Engineer: The target is a Fur family transcriptional regulator from Thermoanaerobacterium.

Target sequence: MIELENASLQNLVDFLKKTGVKITLTRLILLKTFTNNPDVHFDFNSLLSIVRKEDSNYGIATLYRNLDMLIEKNIISVNTIDNVKYYELITPQKGSIHIHLICKHCKNVEEYSGYEIIQFLNLIKDKYGFDINYGSINVYGICKKCREKAKE

Starting binder: SIREELISELESLLSDIEGGGDVEEAKERLKKIRKKYLEEAEKLLEEEDSEDVKDLVEMVKMMGSFLASEFFSRDDLEEFVEDVIRELKQ

Co-folded model of the target and the binder:
């Protein structure tokens, strides 16, 4: 895992260069998109729209190729919610486990990061001896708003 | 070369897409093209560890990421194939 404490563009560029990756303009634009938006979960089409503001000729194949490279290098992660892939920057500030609460009715997604998750992870470590580094959990259900609507 | 053969097959596929061919059949054809050329490109990489061959392998592997997507129209498929051809010719 590279040191992404600042998640600065230059730190990522330096890391990729050291691993033999060429820093093309299209790769720089994509890196800048993620570093300027570290908390955003992007689907593919939103990424394509954003990078095309910088380079109107940014191709679909080019974007897939660059995303695959960033995933392989553990700079971004991908999570699938309702068959849609979302991409986000990996940063030290996000903690080890991301929990997404997904409403089956309205499709709203909330992130849960309460301290209770730490207790759960410790139970897993104690029972199974499993050293948890990071992960993502999708929890499907019915949100409070939709539950209250159904009572009406 | 493998690169030239791949370009030729992709140009044929693009022509069929532009001619109004069935999108699902075109996707299946792209899957077959990827399978064939991934095997050939990886063999070549074992014999020739060059940046050109690495680029070819990366291009062919990336087609899998596109093919795993469920949300593409005929226009997206056409644009993708055009993009791959353009990248291979560089």
């Amino acid at each position: 895992m590279i040191e992404l404490e600042n998640a600065s563009l230059q730190n990522l560029v330096d890391f990729l260069k050291k691993t033999g990756v060429k820093i093309t303009l299209t790769r720089l634009i994509l890196l800048k998109t993620f570093t300027n938006n570290p908390d955003v979960h992007f689907d593919f089409n939103s990424l394509l729209s954003i990078v095309r503001k910088e380079d109107s000729n940014y191709g679909i194949a080019t974007l897939y190729r660059n995303l695959d490279m960033l995933i392989e290098k553990n700079i971004i992660s991908v999570n699938t919610i309702d068959n849609v892939k979302y991409y986000e920057l990996i940063t030290p500030q996000k903690g080890s486990i991301h929990i997404h609460l997904i409403c089956k009715h309205c499709k709203n997604v909330e992130e849960y990061s309460g301290y209770e998750i730490i207790q759960f992870l410790n139970l897993i470590k104690d029972k199974y001896g499993f050293d948890i580094n990071y992960g993502s959990i999708n929890v499907y259900g019915i949100c409070k708003k939709c539950r209250e609507k159904a009572k009406e | 070369s493998i690169r030239e053969e791949l370009i030729s097959e992709l140009e044929s596929l693009l022509s069929d897409i532009e001619g109004g061919g069935d999108v699902e059949e075109a996707k299946e054809r792209l899957k077959k093209i990827r399978k064939k050329y991934l095997e050939e490109a990886e063999k070549l990489l074992e014999e020739e560890d060059s940046e050109d061959v690495k680029d070819l392998v990366e291009m062919v592997k990336m087609m899998g990421s596109f093919l795993a997507s469920e949300f593409f129209s005929r226009d997206d498929l056409e644009e993708f194939v055009e993009d791959v051809i353009r990248e291979l010719k560089q």

Analyst: All structures and changes in binding here are computed predictions, not measurements.

Engineer: Any binding penalty from changing the binder's phenylalanine 66 to tyrosine and phenylalanine 71 to asparagine?

Analyst: None is predicted, and no bonus either, so the baseline stays. In helix 3, Phe66 rests against target Ile60 and Tyr64, while tyrosine keeps only Tyr64. Loop residue 71 gives up its contact with target Val84. Those lost contacts may matter little, or the edits may offset each other.

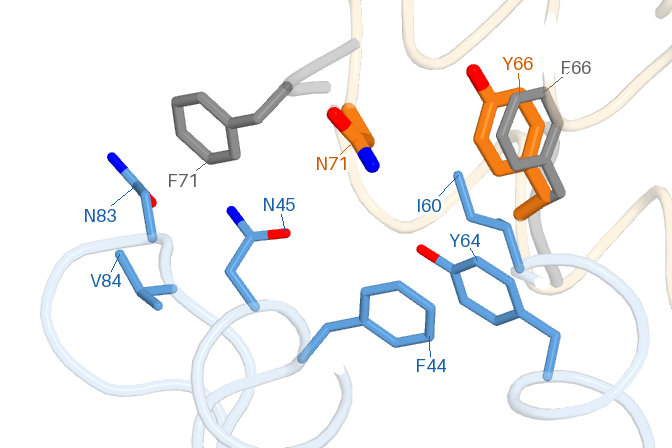
Phenylalanine 66 to tyrosine and phenylalanine 71 to asparagine, with old side chains gray, new ones orange, and target residues including Ile60, Tyr64 and Val84 blue. The close-ups each come from a single predicted structure, whose polar contacts are dashed; a bond that most other predictions lack is treated as absent in the text.

Engineer: Should I expect aspartate 76 to asparagine to boost binding?

Analyst: Yes, a boost is predicted, and this becomes the baseline. Either side chain, in helix 4, only grazes target Ile60. Elsewhere, binder Ser69 gains a hydrogen bond to target Tyr64, and binder Phe71 trades target Val84 for Phe44. Removing a charge beside a hydrophobic residue may help the nearby loop settle.

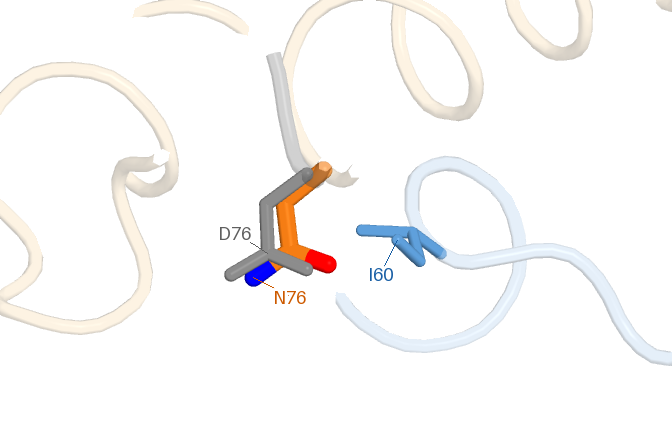
Aspartate 76 to asparagine, with target Ile60.

Engineer: Phenylalanine 71 to isoleucine with phenylalanine 80 to asparagine would impair recognition of the target. True?

Analyst: True, predicted recognition is badly impaired. In the baseline, Phe71 lies against target Phe44, Asn45 and Ile60, and Phe80 in binder helix 4 covers target Ile60 and Ala61. The variant has no reliable placement. Losing aromatic cover probably hurts, though I can't separate the edits.

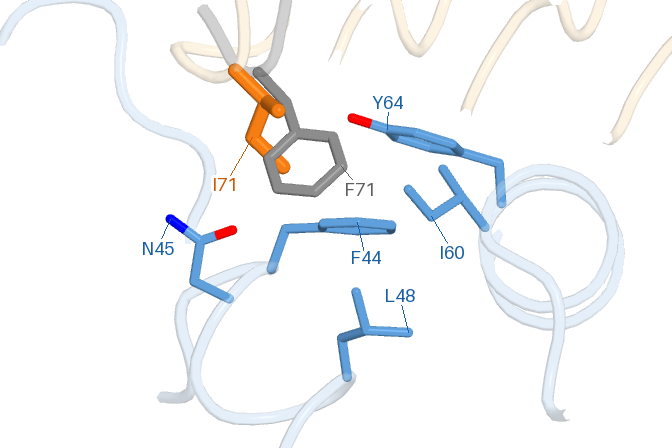
Phenylalanine 71 to isoleucine, with target Phe44, Asn45 and Ile60.

Engineer: Any penalty from serine 65 to lysine?

Analyst: Yes, a predicted penalty. Ser65 in helix 3 sits against target Tyr64 and hydrogen-bonds to target Asp68. Lysine makes a salt bridge with that aspartate but loses the tyrosine, which suggests that a compact fit is worth more here than a charge pair.

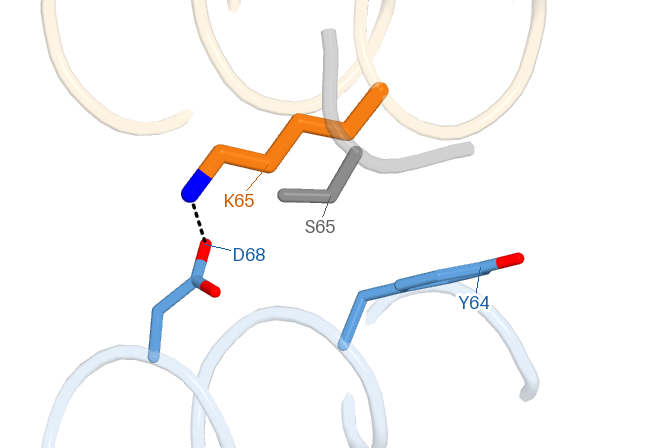
Serine 65 to lysine, with target Tyr64 and Asp68.

Engineer: Should I expect a boost from phenylalanine 66 to glutamate plus glutamate 70 to lysine?

Analyst: No, expect a steep decline, with no dependable bound model. Baseline Phe66 contacts target Tyr64, and the binder's loop residue Glu70 contacts target Asn83. Putting a charge against the aromatic ring could be costly, as could reversing the loop's charge.

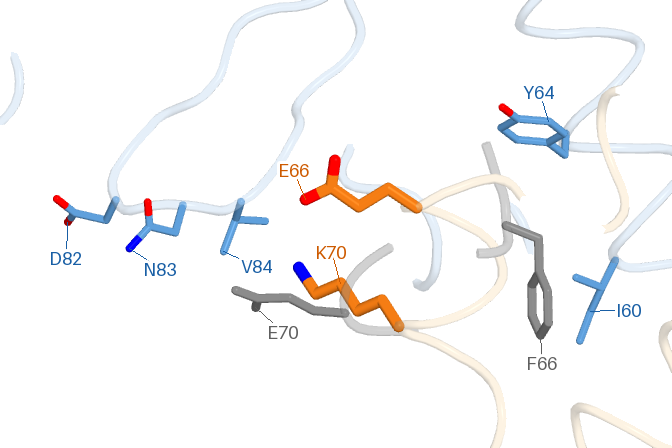
Phenylalanine 66 to glutamate and glutamate 70 to lysine, with target Ile60, Tyr64 and Asn83.

Engineer: Glutamate 58 to tryptophan with asparagine 76 to valine would impair recognition. True?

Analyst: True, severely so in the prediction. Glu58 in helix 3 forms a salt bridge with target Arg65, which tryptophan cannot replace, while binder Asn76 only brushes target Ile60. The lost charge pair is a plausible cause, but without a trustworthy structure of the variant, either edit could be responsible.

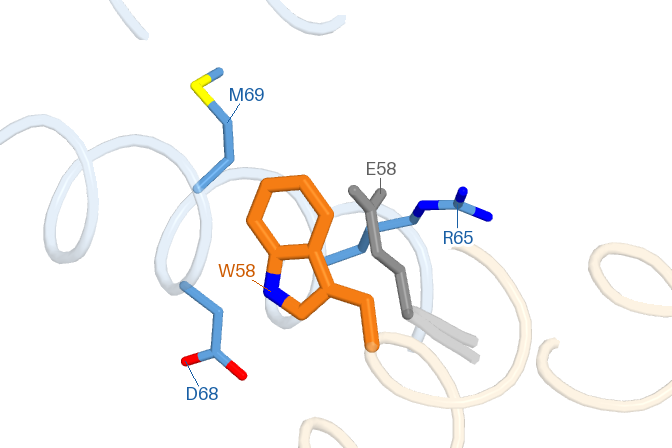
Glutamate 58 to tryptophan, with target Arg65, Asp68 and Met69.

Engineer: Is there a penalty for aspartate 55 to tryptophan and serine 65 to tyrosine?

Analyst: Yes, a large computed penalty, and the binder's placement becomes uncertain. Baseline Asp55 also pairs with target Arg65, and binder Ser65 fits beside target Tyr64 and Asp68. The edits remove a charge and add bulky rings, possibly crowding this face of helix 3.

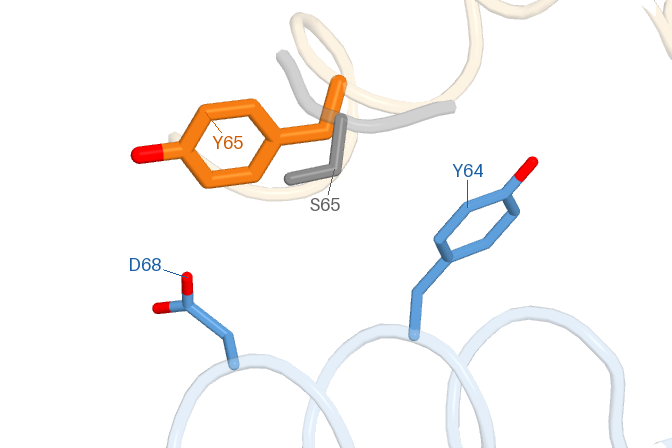
Serine 65 to tyrosine, with target Tyr64 and Asp68.

Engineer: Should phenylalanine 71 to asparagine with glutamate 87 to glutamine boost binding?

Analyst: Yes, a boost is expected, and both edits join the baseline. Asn71 replaces aromatic packing with hydrogen bonds to target Asn45 and Tyr64, and binder Ser69 now also nestles against that tyrosine. In helix 4, Gln87 keeps the hydrogen bond to target Thr62 and exchanges the salt bridge with target Arg65 for a hydrogen bond. Binder Asn71 finds no steady partner in the first step, so its value may depend on the surrounding sequence. Neither edit earns the credit alone.

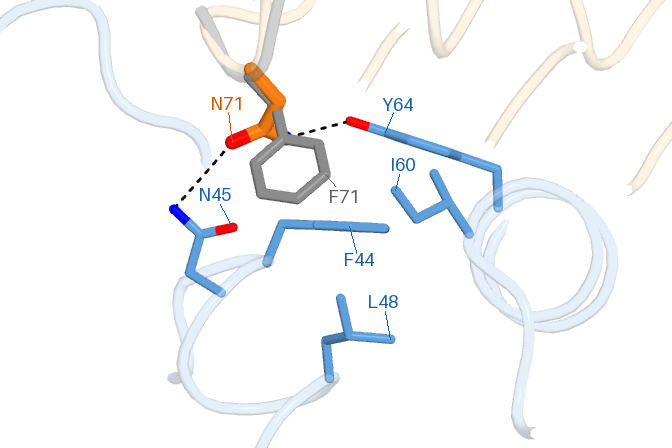
Phenylalanine 71 to asparagine, with target Phe44, Asn45 and Tyr64.

Engineer: Glutamate 70 to phenylalanine with asparagine 71 to aspartate would impair recognition. True?

Analyst: True, modelled recognition suffers. Residue 70 still touches target Asn83, but binder Asp71 loses the hydrogen bonds to target Asn45 and Tyr64, and binder Ser69 lets go of that tyrosine too. Aspartate lacks asparagine's side-chain donor and adds a charge, which may unravel the network, though the new phenylalanine could contribute.

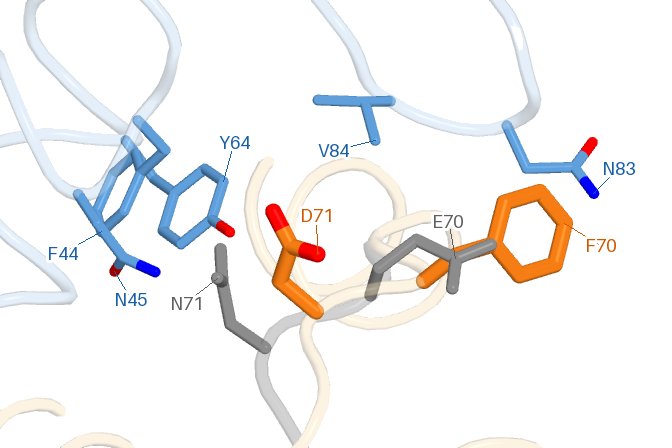
Glutamate 70 to phenylalanine and asparagine 71 to aspartate, with target Asn45, Tyr64 and Asn83.

Engineer: Any penalty from methionine 59 to isoleucine and methionine 62 to alanine?

Analyst: None; it's a predicted bonus, and both are carried forward. In helix 3, Ile59 presses against target Arg65, which methionine hardly reaches. Binder Ala62 keeps contact with that arginine but gives up target Ala61 and Tyr64. Meanwhile, binder Phe80 reaches target Tyr64, and binder Glu58 gains a salt bridge with target Arg27. Together, the shorter side chains may let the helices seat better.

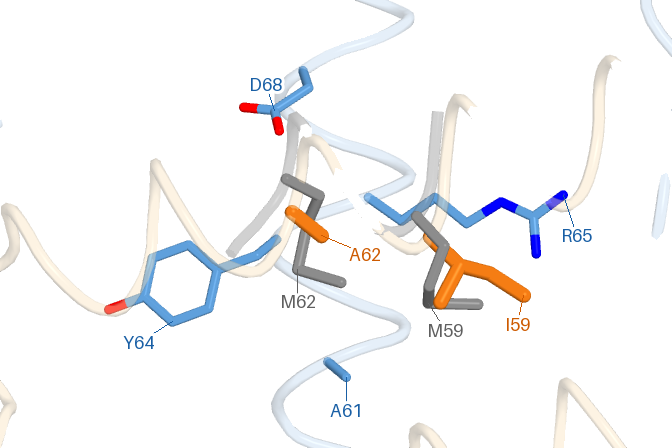
Methionine 59 to isoleucine and methionine 62 to alanine, with target Ala61, Tyr64 and Arg65.

Engineer: Should I expect a boost from asparagine 71 to threonine and aspartate 83 to leucine?

Analyst: No, expect a sharp decline, with no convincing bound arrangement. Asp83 in helix 4 hydrogen-bonds to the target backbone at Ile60, Ala61 and Thr62, and to that threonine's side chain. A carboxylate suits the exposed amides at the start of a helix, whereas leucine cannot bond to them. Threonine at 71 may also disturb the bonds to target Asn45 and Tyr64.

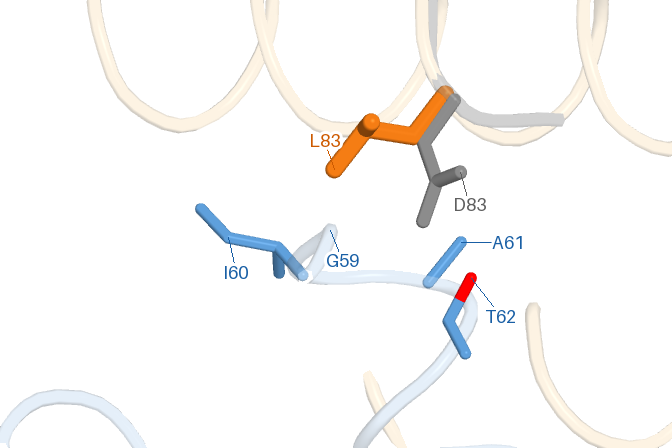
Aspartate 83 to leucine, overlaid on the baseline's pose, with target Gly59, Ile60, Ala61 and Thr62.

Engineer: Serine 65 to tyrosine with glutamate 82 to arginine would impair recognition. True?

Analyst: True, the predicted loss is large. Yet Tyr65 still contacts target Tyr64 and hydrogen-bonds to target Asp68, and residue 82 in helix 4 has no steady target partner either way. Binder Glu58 stops packing against target Arg65, but the contacts don't explain so big a drop.

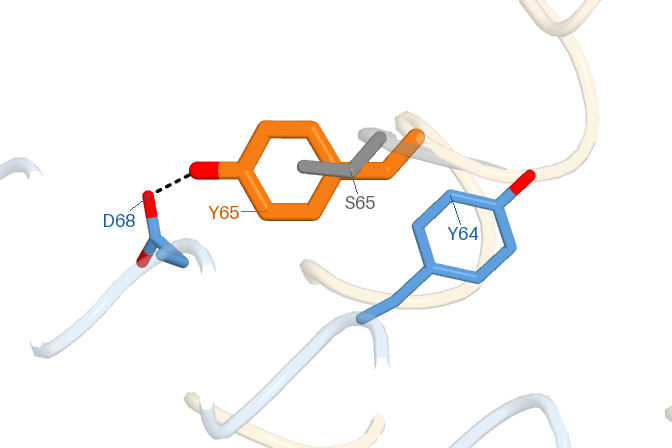
Serine 65 to tyrosine, with target Tyr64 and Asp68.

Engineer: Any penalty from glutamate 51 to aspartate?

Analyst: None, and no bonus is predicted either, so the baseline keeps glutamate. Both acids only skim target Lys22 from helix 3, so their length probably matters little.

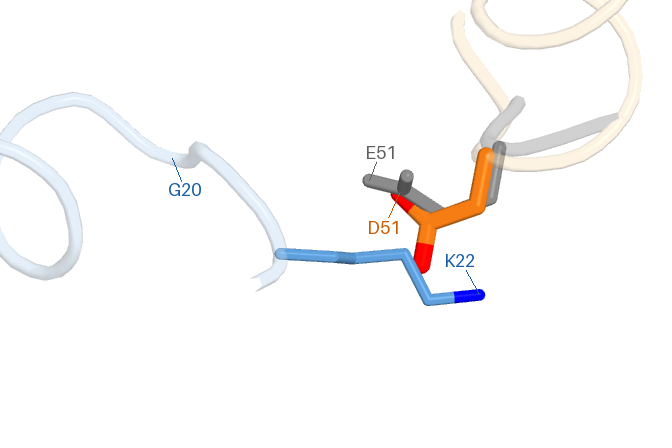
Glutamate 51 to aspartate, with target Gly20 and Lys22.

Engineer: Would isoleucine 59 to methionine with aspartate 83 to serine boost binding?

Analyst: No, expect a large decline. Met59 still touches target Arg65, but binder Ser83 retains only the backbone bond to target Ala61. Binder Ser69 also loses target Tyr64, and binder Glu58 no longer packs against target Arg65. I suspect the thinner network at 83, although this step doesn't isolate it.

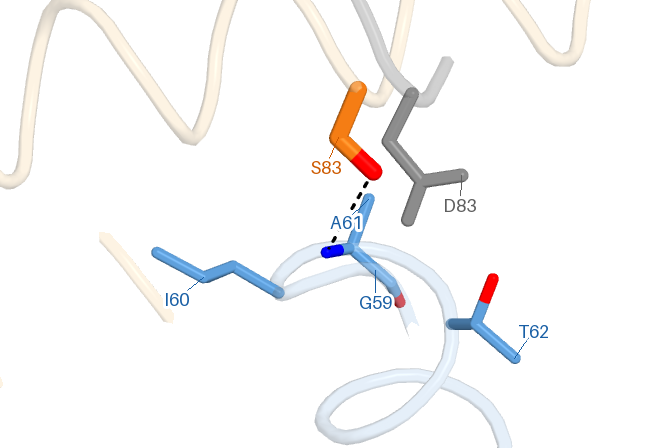
Aspartate 83 to serine, with target Gly59, Ile60, Ala61 and Thr62.

Engineer: Phenylalanine 80 to tyrosine with valine 84 to methionine would impair recognition. True?

Analyst: Not true; predicted recognition stays about steady, and the baseline stands. Either ring at 80 covers target Ile60, Ala61 and Tyr64, while binder residue 84, also in helix 4, scarcely reaches target Ala61 in either form. Binder Asn71 loses target Phe44, and binder Gln87 its bond to target Thr62, without evident net cost.

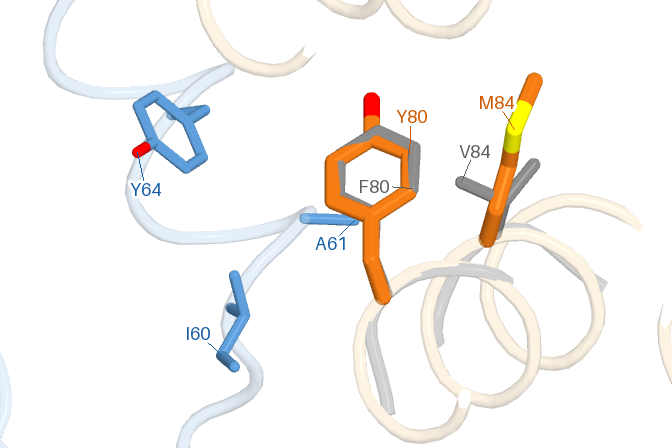
Phenylalanine 80 to tyrosine and valine 84 to methionine, with target Ile60, Ala61 and Tyr64.

Engineer: Which design comes out best overall?

Analyst: The one carrying methionine 59 to isoleucine, methionine 62 to alanine, phenylalanine 71 to asparagine, aspartate 76 to asparagine and glutamate 87 to glutamine. It is predicted to bind far better than the start, with a confidently modelled interface.

Final binder: SIREELISELESLLSDIEGGGDVEEAKERLKKIRKKYLEEAEKLLEEEDSEDVKDLVEIVKAMGSFLASENFSRDNLEEFVEDVIRQLKQ

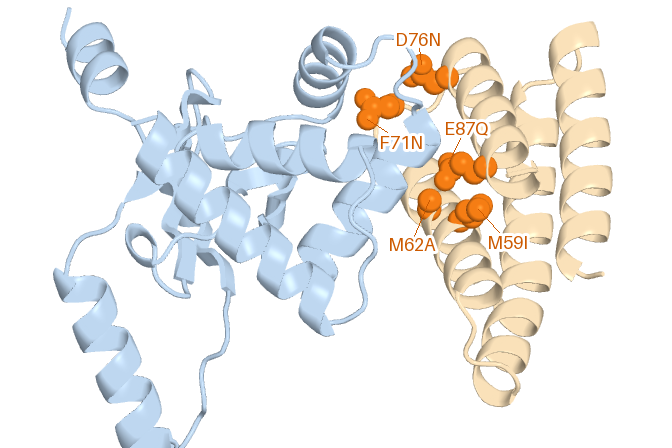
The whole final complex, with the target pale blue, the binder pale orange, and side chains that differ from the start as orange spheres.

Engineer: What does this target want from a binder?

Analyst: On binder helix 3, the predictions favor acids at 55 and 58 facing target Arg65, with 58 also reaching target Arg27. They favor isoleucine at 59 paired with alanine at 62, and a small polar residue at 65 beside target Asp68.

Target Tyr64 is a hub, surrounded by the binder's aromatic rings at 66 and 80 and hydrogen-bonded by its loop residues Ser69 and Asn71. On helix 4, the favored design has neutral amides at 76 and 87, Glu79 pairing with target Arg52, and aspartate at 83 capping the target helix that begins at Ile60.

The predictions discourage long or bulky side chains at 65. With less certainty, because the edits come in pairs, they also argue against tryptophan at 55 or 58, acids at 66 or 71, losing the ring at 80, and replacing the aspartate at 83.